Designing a minibinder for a scallop decapping enzyme

How can a small protein cover a site that mixes oily side chains, scattered charges and exposed backbone? Burying the oily parts pays, but any polar group that loses its water needs a new partner. This is the problem posed by the U8 snoRNA-decapping enzyme of Mizuhopecten yessoensis.

The target sequence: MSETGWGQLAPYENYGRVDDRKEDFLVISYNEATSEKYATHKHASHTMLLARDPRVLWDLYPSRAAILMQMRFDGVIGFPGGLVDPGEDPVEAANREMVEEVGLDLTKHSISKDNHITSFFNARKSLVLHFFGLEVTLGEFCDIERRNLQAPDYGSEVLFYYSIHQDI

The starting binder, 78 residues long: GFFSIELSEEDMKRFLSLLDGDFENEEDAADAFFALEDLLNAAFEKVRKKYPDGNYTLEVDIFIDKDGKAKLQIEVYR

This is the structural model for those sequences.
């Protein structure tokens, strides 16, 4: 397969998400996003689950971290998450989605407001999005991955991860 | 069975900042999340074309190679 055209990352619209262009979102603080101003909008919460990974990739490249990404039923890869339910705040939704989608054990790790990274409003979609980061141990990350590979509905949501490494 | 692509230095900096939580502002953080999703979905489109059924496992690695070039590599296991 030719890799022509992949060596340069372009603005968001060039990768097939034309509706989620940078110009279509407005970054807002978590406090503003959860204020009365946005109370009637749809909200969604997504989480970057990461683990520091001290291993060496292919015996050559020091690993830095592993991150969980998920392929949805519609074939789109993204961070685990979904819509905030009525009566739920974005932190509660983030925790619920992590339990439901990846089997996070809330007695070991949970998401709080301190895990919030960014929120933004997409006026065209009338949607507020919230992103959280949750660091777990590599052992816990591997346990999550293992459990999801054994799930009865494996194949409708593909659990995978990637590492970002820096060569010295 | 895999392929790799060279990443821009800017996108590699975004991805490293994402892992470290080190952004000048929340807009840069949002840009990093979008850039990563866009990159992976574009790369995965190539995988879907080659392997149209949905029964495979992906390993994706983003790294800086020995020549100092940022790379994304996808390995497909069936």
């Amino acid at each position: 397969m030719s890799e022509t055209g992949w060596g340069q990352l372009a603005p968001y619209e060039n990768y097939g998400r034309v509706d989620d262009r940078k110009e279509d979102f407005l970054v807002i603080s978590y406090n503003e996003a959860t204020s009365e101003k946005y109370a009637t909008h749809k909200h969604a919460s997504h989480t970057m689950l990461l683990a520091r990974d001290p291993r060496v990739l292919w015996d050559l490249y020091p690993s830095r971290a592993a991150i969980l990404m998920q392929m949805r039923f519609d074939g789109v890869i993204g961070f685990p998450g979904g819509l905030v339910d009525p009566g739920e705040d974005p932190v509660e939704a983030a925790n619920r989605e992590m339990v439901e989608e990846v089997g996070l054990d809330l007695t070991k790790h949970s998401i709080s407001k301190d895990n919030h990274i960014t929120s933004f409003f997409n006026a065209r979609k009338s949607l507020v999005l919230h992103f959280f980061g949750l660091e777990v141990t590599l052992g816990e990350f591997c346990d999550i991955e293992r459990r999801n590979l054994q799930a009865p509905d494996y194949g409708s949501e593909v659990l995978f991860y990637y590492s970002i490494h820096q060569d010295i | 069975g895999f392929f790799s692509i060279e990443l821009s230095e800017e996108d590699m900096k975004r991805f490293l900042s994402l892992l470290d939580g080190d952004f000048e502002n929340e807009e840069d953080a949002a840009d990093a999340f979008f850039a990563l999703e866009d990159l992976l979905n574009a790369a995965f489109e190539k995988v879907r074309k080659k392997y149209p059924d949905g029964n495979y496992t992906l390993e994706v690695d983003i790294f800086i190679d020995k020549d100092g070039k940022a790379k994304l590599q996808i390995e497909v296991y069936r």

All structures here are predicted, and every effect on binding is computed from them rather than measured. Each mutant is built on, and compared with, the best design so far, the incumbent. Residues belong to the binder unless marked as the target's.

Problem. L19, in the first helix, lies against target A65, I67 and I164, and makes a backbone hydrogen bond to target R52. What does L19V do?

Solution. Predicted binding is much stronger, and this mutant becomes the incumbent. Valine keeps the hydrogen bond and trades target I67 for R64, while L40 reaches target I77. The shorter side chain may let the binder settle more snugly.

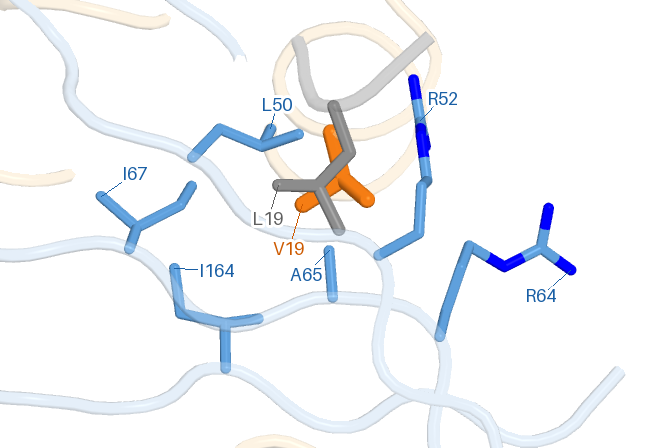
L19V with target R52, R64, A65, I67 and I164; in the close-ups, old side chains are gray, new ones orange and target residues blue. These views use one predicted model apiece and draw its polar contacts as dashes; some don't hold up in repeat predictions, and the text doesn't count them.

Problem. F3 touches target W6, and Y56 grazes target F160. I62, in the second strand, rests on target I164 and pairs its backbone with target H165 and Q166. How do F3M, Y56F and I62L fare together?

Solution. Computed binding goes down sharply. M3 adds target L9 and F56 finds target M71, but L62 now pairs with target S163. Altered strand pairing may outweigh the added packing, though no substitution is isolated.

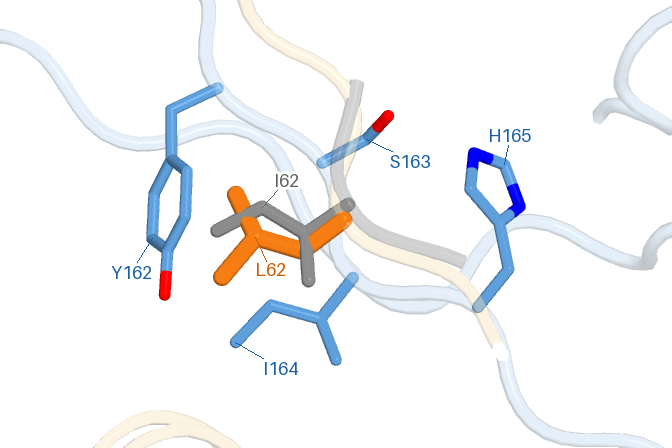
I62L beside target Y162, S163, I164 and H165.

Problem. In the second helix, F34 contacts target R21, F25 and F120, L39 contacts target Y15, and N41 hydrogen-bonds to the backbone of target I77. What follows from F34L, L39F and N41M?

Solution. The set is predicted to be severely damaging, and the binder cannot be placed reliably. Methionine cannot replace the amide's hydrogen bond, but the changes in shape could also matter.

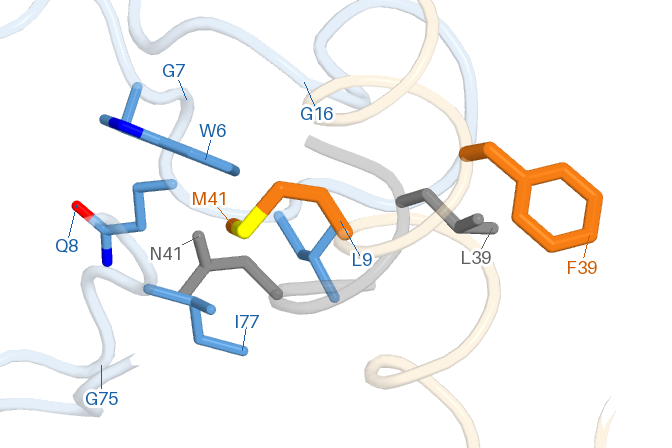
N41M and L39F near target W6, L9, G75 and I77.

Problem. L40 sits against target M69 and I77, N55 has no lasting partner, and D65 brushes target Y61. What about L40K, N55F and D65I?

Solution. The modelled interaction gets far weaker, with no trustworthy binding position. A charge pushed against two nonpolar side chains is a plausible cause, although it is not tested alone.

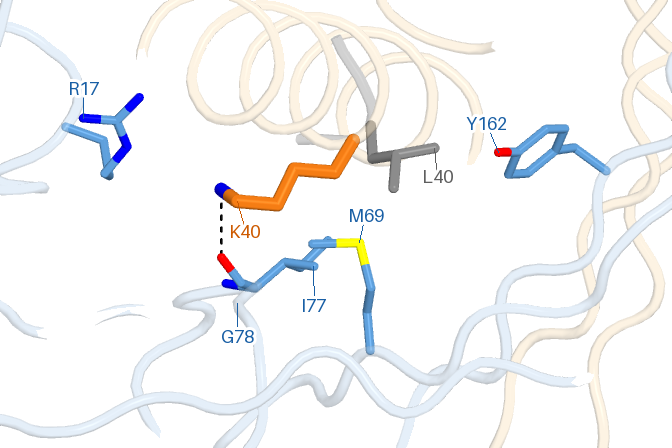
L40K with target R17, M69, I77 and Y162.

Problem. F2 touches target M1, E26 hydrogen-bonds to target T118, and E37 lies on target G78 and F79, bonding to the latter's backbone. How does the binder take F2L, E26L and E37P?

Solution. Predicted binding is much weaker. The binder shifts, L2 lets go, and both glutamates' hydrogen bonds vanish. P37 adds target M69, but proline probably strains the helix.

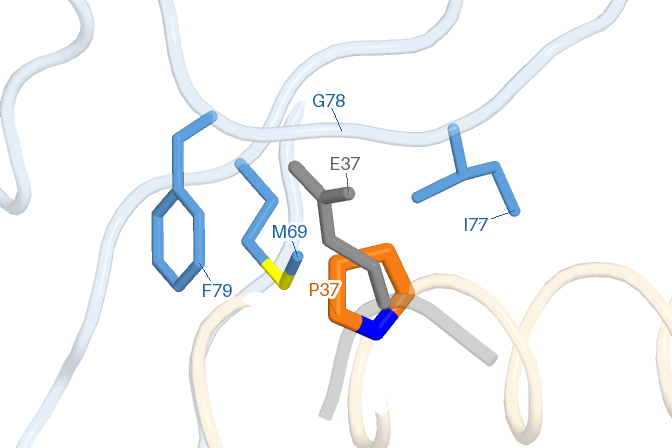
E37P beside target M69, I77, G78 and F79.

Problem. With F2 on target M1, N41 bonded to target I77 and E59 unengaged, what do F2L, N41Q and E59Y bring?

Solution. Computed binding drops steeply. Q41 bonds to the backbone of target G75 and I77, and Y59 meets target Y161. However, L2 disengages and the binder moves, costing L16, V19 and F34 contacts. The longer amide may displace the helix, but the blame cannot be assigned.

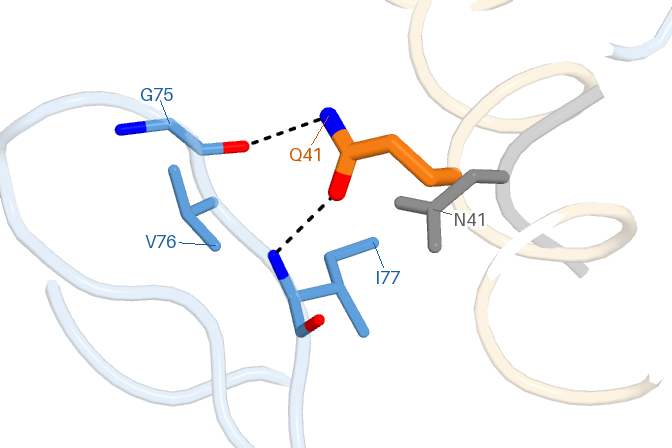
N41Q with target G75, V76 and I77.

Problem. L58 and V60, in the second strand, both lean on target Y162. What happens with L58S and V60T?

Solution. The pair is predicted to be advantageous and joins L19V in the incumbent. S58 has no steady partner and T60 only skims target F160, while F33 gains target M48, I117 and T118. Perhaps less bulk on the strand lets the helix seat better.

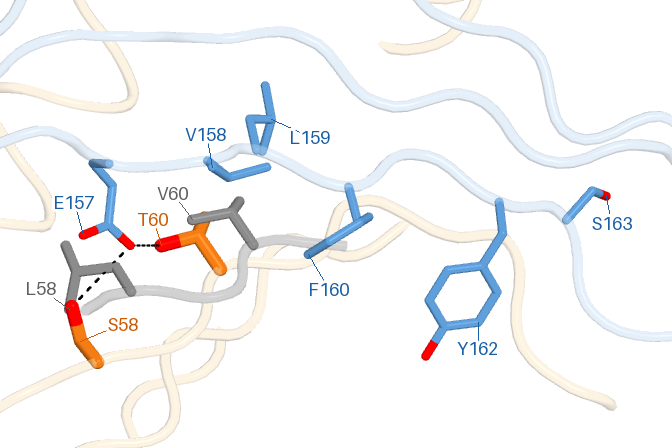
V60T and L58S near target L159, F160, Y162 and S163.

Problem. T60 has only that light contact with target F160. What does T60I change?

Solution. Predicted binding is about level, so threonine stays. Isoleucine grazes target E157, V158 and L159; F33 loses its recent gains as other contacts form. The hydroxyl seems dispensable.

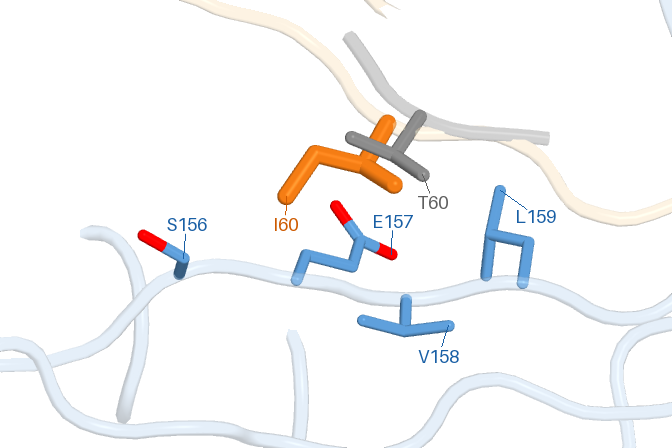
T60I near target S156, E157, V158 and L159.

Problem. F2 now touches target E3, L39 touches target Y15, and F33 nestles among target M48, F79, I117, T118 and F131. What is the effect of F2K, F33A and L39A?

Solution. The combination is predicted to be tolerated, without displacing the incumbent. K2 and A39 lose contact, A33 keeps only target F79 and F131, and the binder shifts, bringing E26 onto target V27. The contacts do not explain why this costs so little.

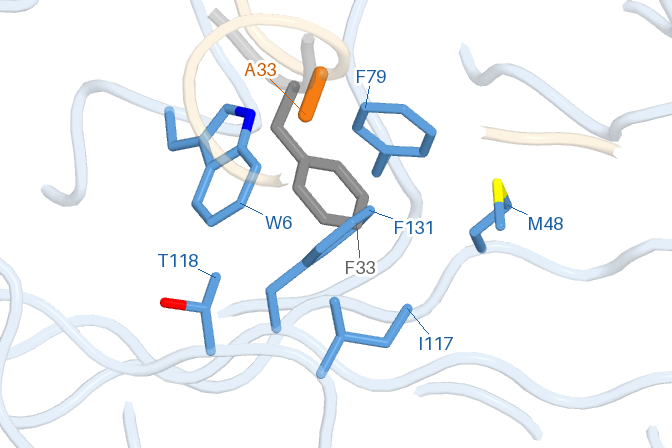
F33A with target M48, F79, I117, T118 and F131.

Problem. N41 bonds to target I77, while A43 and E59 have no regular partners. Where do N41I, A43T and E59A lead?

Solution. The modelled interaction gets much weaker, and no dependable complex emerges. Suspicion falls on the lost amide, though isoleucine and threonine, both branched near the backbone, may also unsettle the helix.

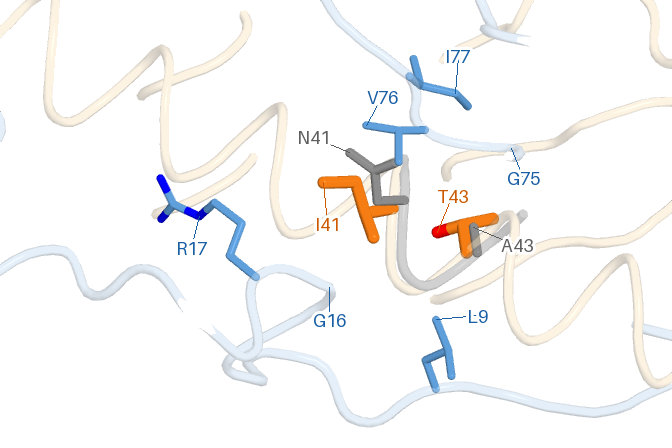
N41I and A43T, laid onto the earlier design's pose, near target R17, G75, V76 and I77.

Problem. K71, in the third strand, makes no steady contact with the target. What does K71P do?

Solution. It is predicted to be highly damaging. Proline makes no steady contact either, yet the binder moves and F33 loses target M48 and I117. Lacking a backbone NH, proline probably distorts the binder's own sheet.

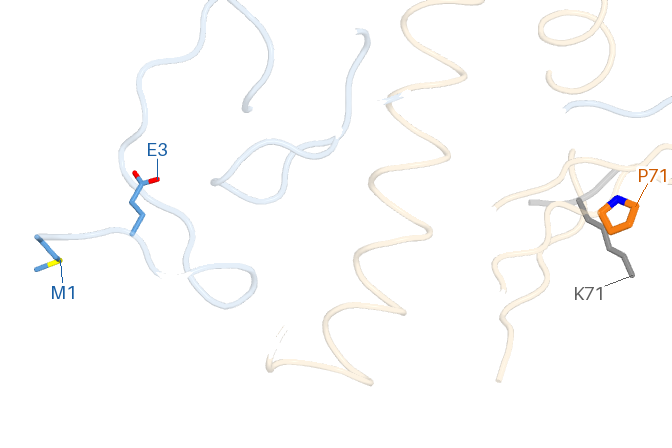
K71P with target M1 and E3.

Problem. L36, in the second helix, rests on target F79. How does L36A compare?

Solution. Computed binding goes down. Alanine still touches F79, but the binder shifts, and V19 and E26 lose their backbone hydrogen bonds to the target. Leucine's bulk likely braces the helix.

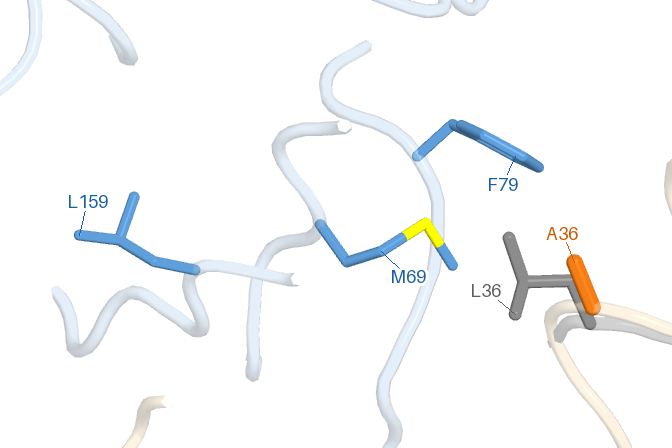
L36A near target M69, F79 and L159.

Problem. F33 still occupies its pocket of target M48, F79, I117, T118 and F131. What does F33A do alone?

Solution. Predicted binding is weaker. Alanine keeps only target F79 and F131, and F23 meets target M48 and I117 as the binder shifts. The ring appears to fill useful space, so F2K, L39A or both presumably offset its loss earlier.

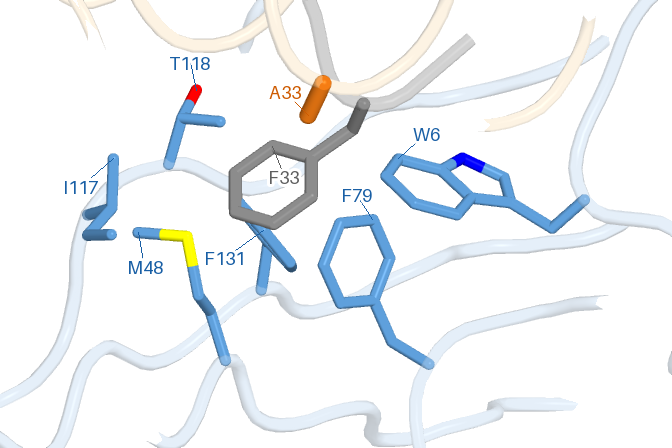
F33A alone, with target M48, F79, I117, T118 and F131.

Problem. D31, in the second helix, just reaches target K22. What comes of D31A?

Solution. The modelled interaction is essentially unchanged, and the incumbent stands. Alanine touches target V18 instead. The charge pairing probably adds little, as is common where water competes.

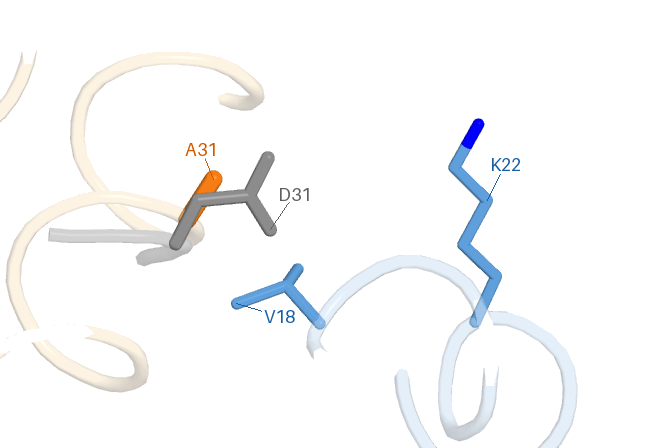
D31A with target V18 and K22.

Problem. I5 lies on target L9, while F15 and Q73 have no stable target partners. How do I5F, F15I and Q73R fare?

Solution. Computed binding goes up, and all three are kept. F5 stays on target L9, I15 reaches target I164, and R73 remains free. E6 pairs its backbone with target G7, and L36 gains target I67. Better packing and pairing may explain the gain, but no single substitution can claim it.

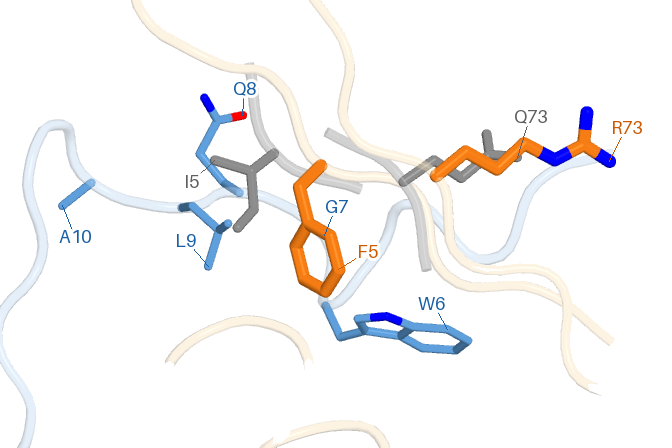
I5F and Q73R near target W6, G7, Q8, L9 and A10.

This mutant is the best overall, with predicted binding far stronger than at the start and a confidently modelled interface. It carries I5F, F15I, L19V, L58S, V60T and Q73R.

Its sequence: GFFSFELSEEDMKRILSLVDGDFENEEDAADAFFALEDLLNAAFEKVRKKYPDGNYTSETDIFIDKDGKAKLRIEVYR

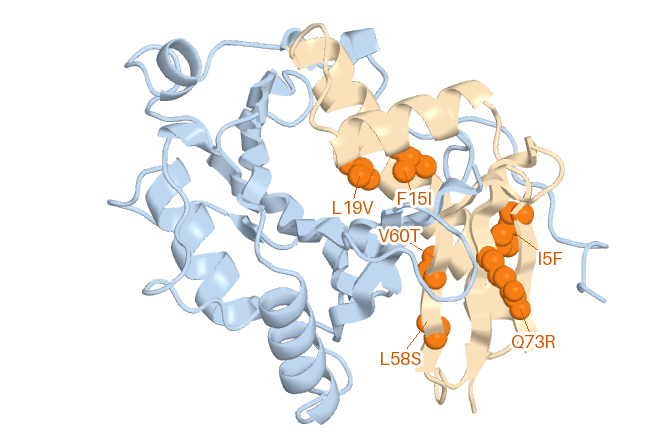
The whole final complex, with the target pale blue, the binder pale orange and side chains that differ from the start as orange spheres.

What, then, does this target want? The predictions favor a second helix with a broad nonpolar face: an aromatic ring at 33 among target M48, F79, I117 and F131, and leucine at 36 against target F79. F34 on target F25 and F120, and L40 on target M69 and I77, extend that face, though neither is tested alone. Asparagine at 41, bonded to the backbone of target I77, looks worth keeping: every mutant replacing it has much weaker predicted binding, albeit with other substitutions present.

Near target A65 and I164, the predictions prefer compact valine to leucine at 19. They favor a second strand whose backbone, at 60, 62 and 64, pairs with target S163, H165 and D167, with serine at 58 and either threonine or isoleucine at 60. Position 31 needs no charge. They argue against proline at 71 and, less directly, against proline within the helix or a charge in its nonpolar face.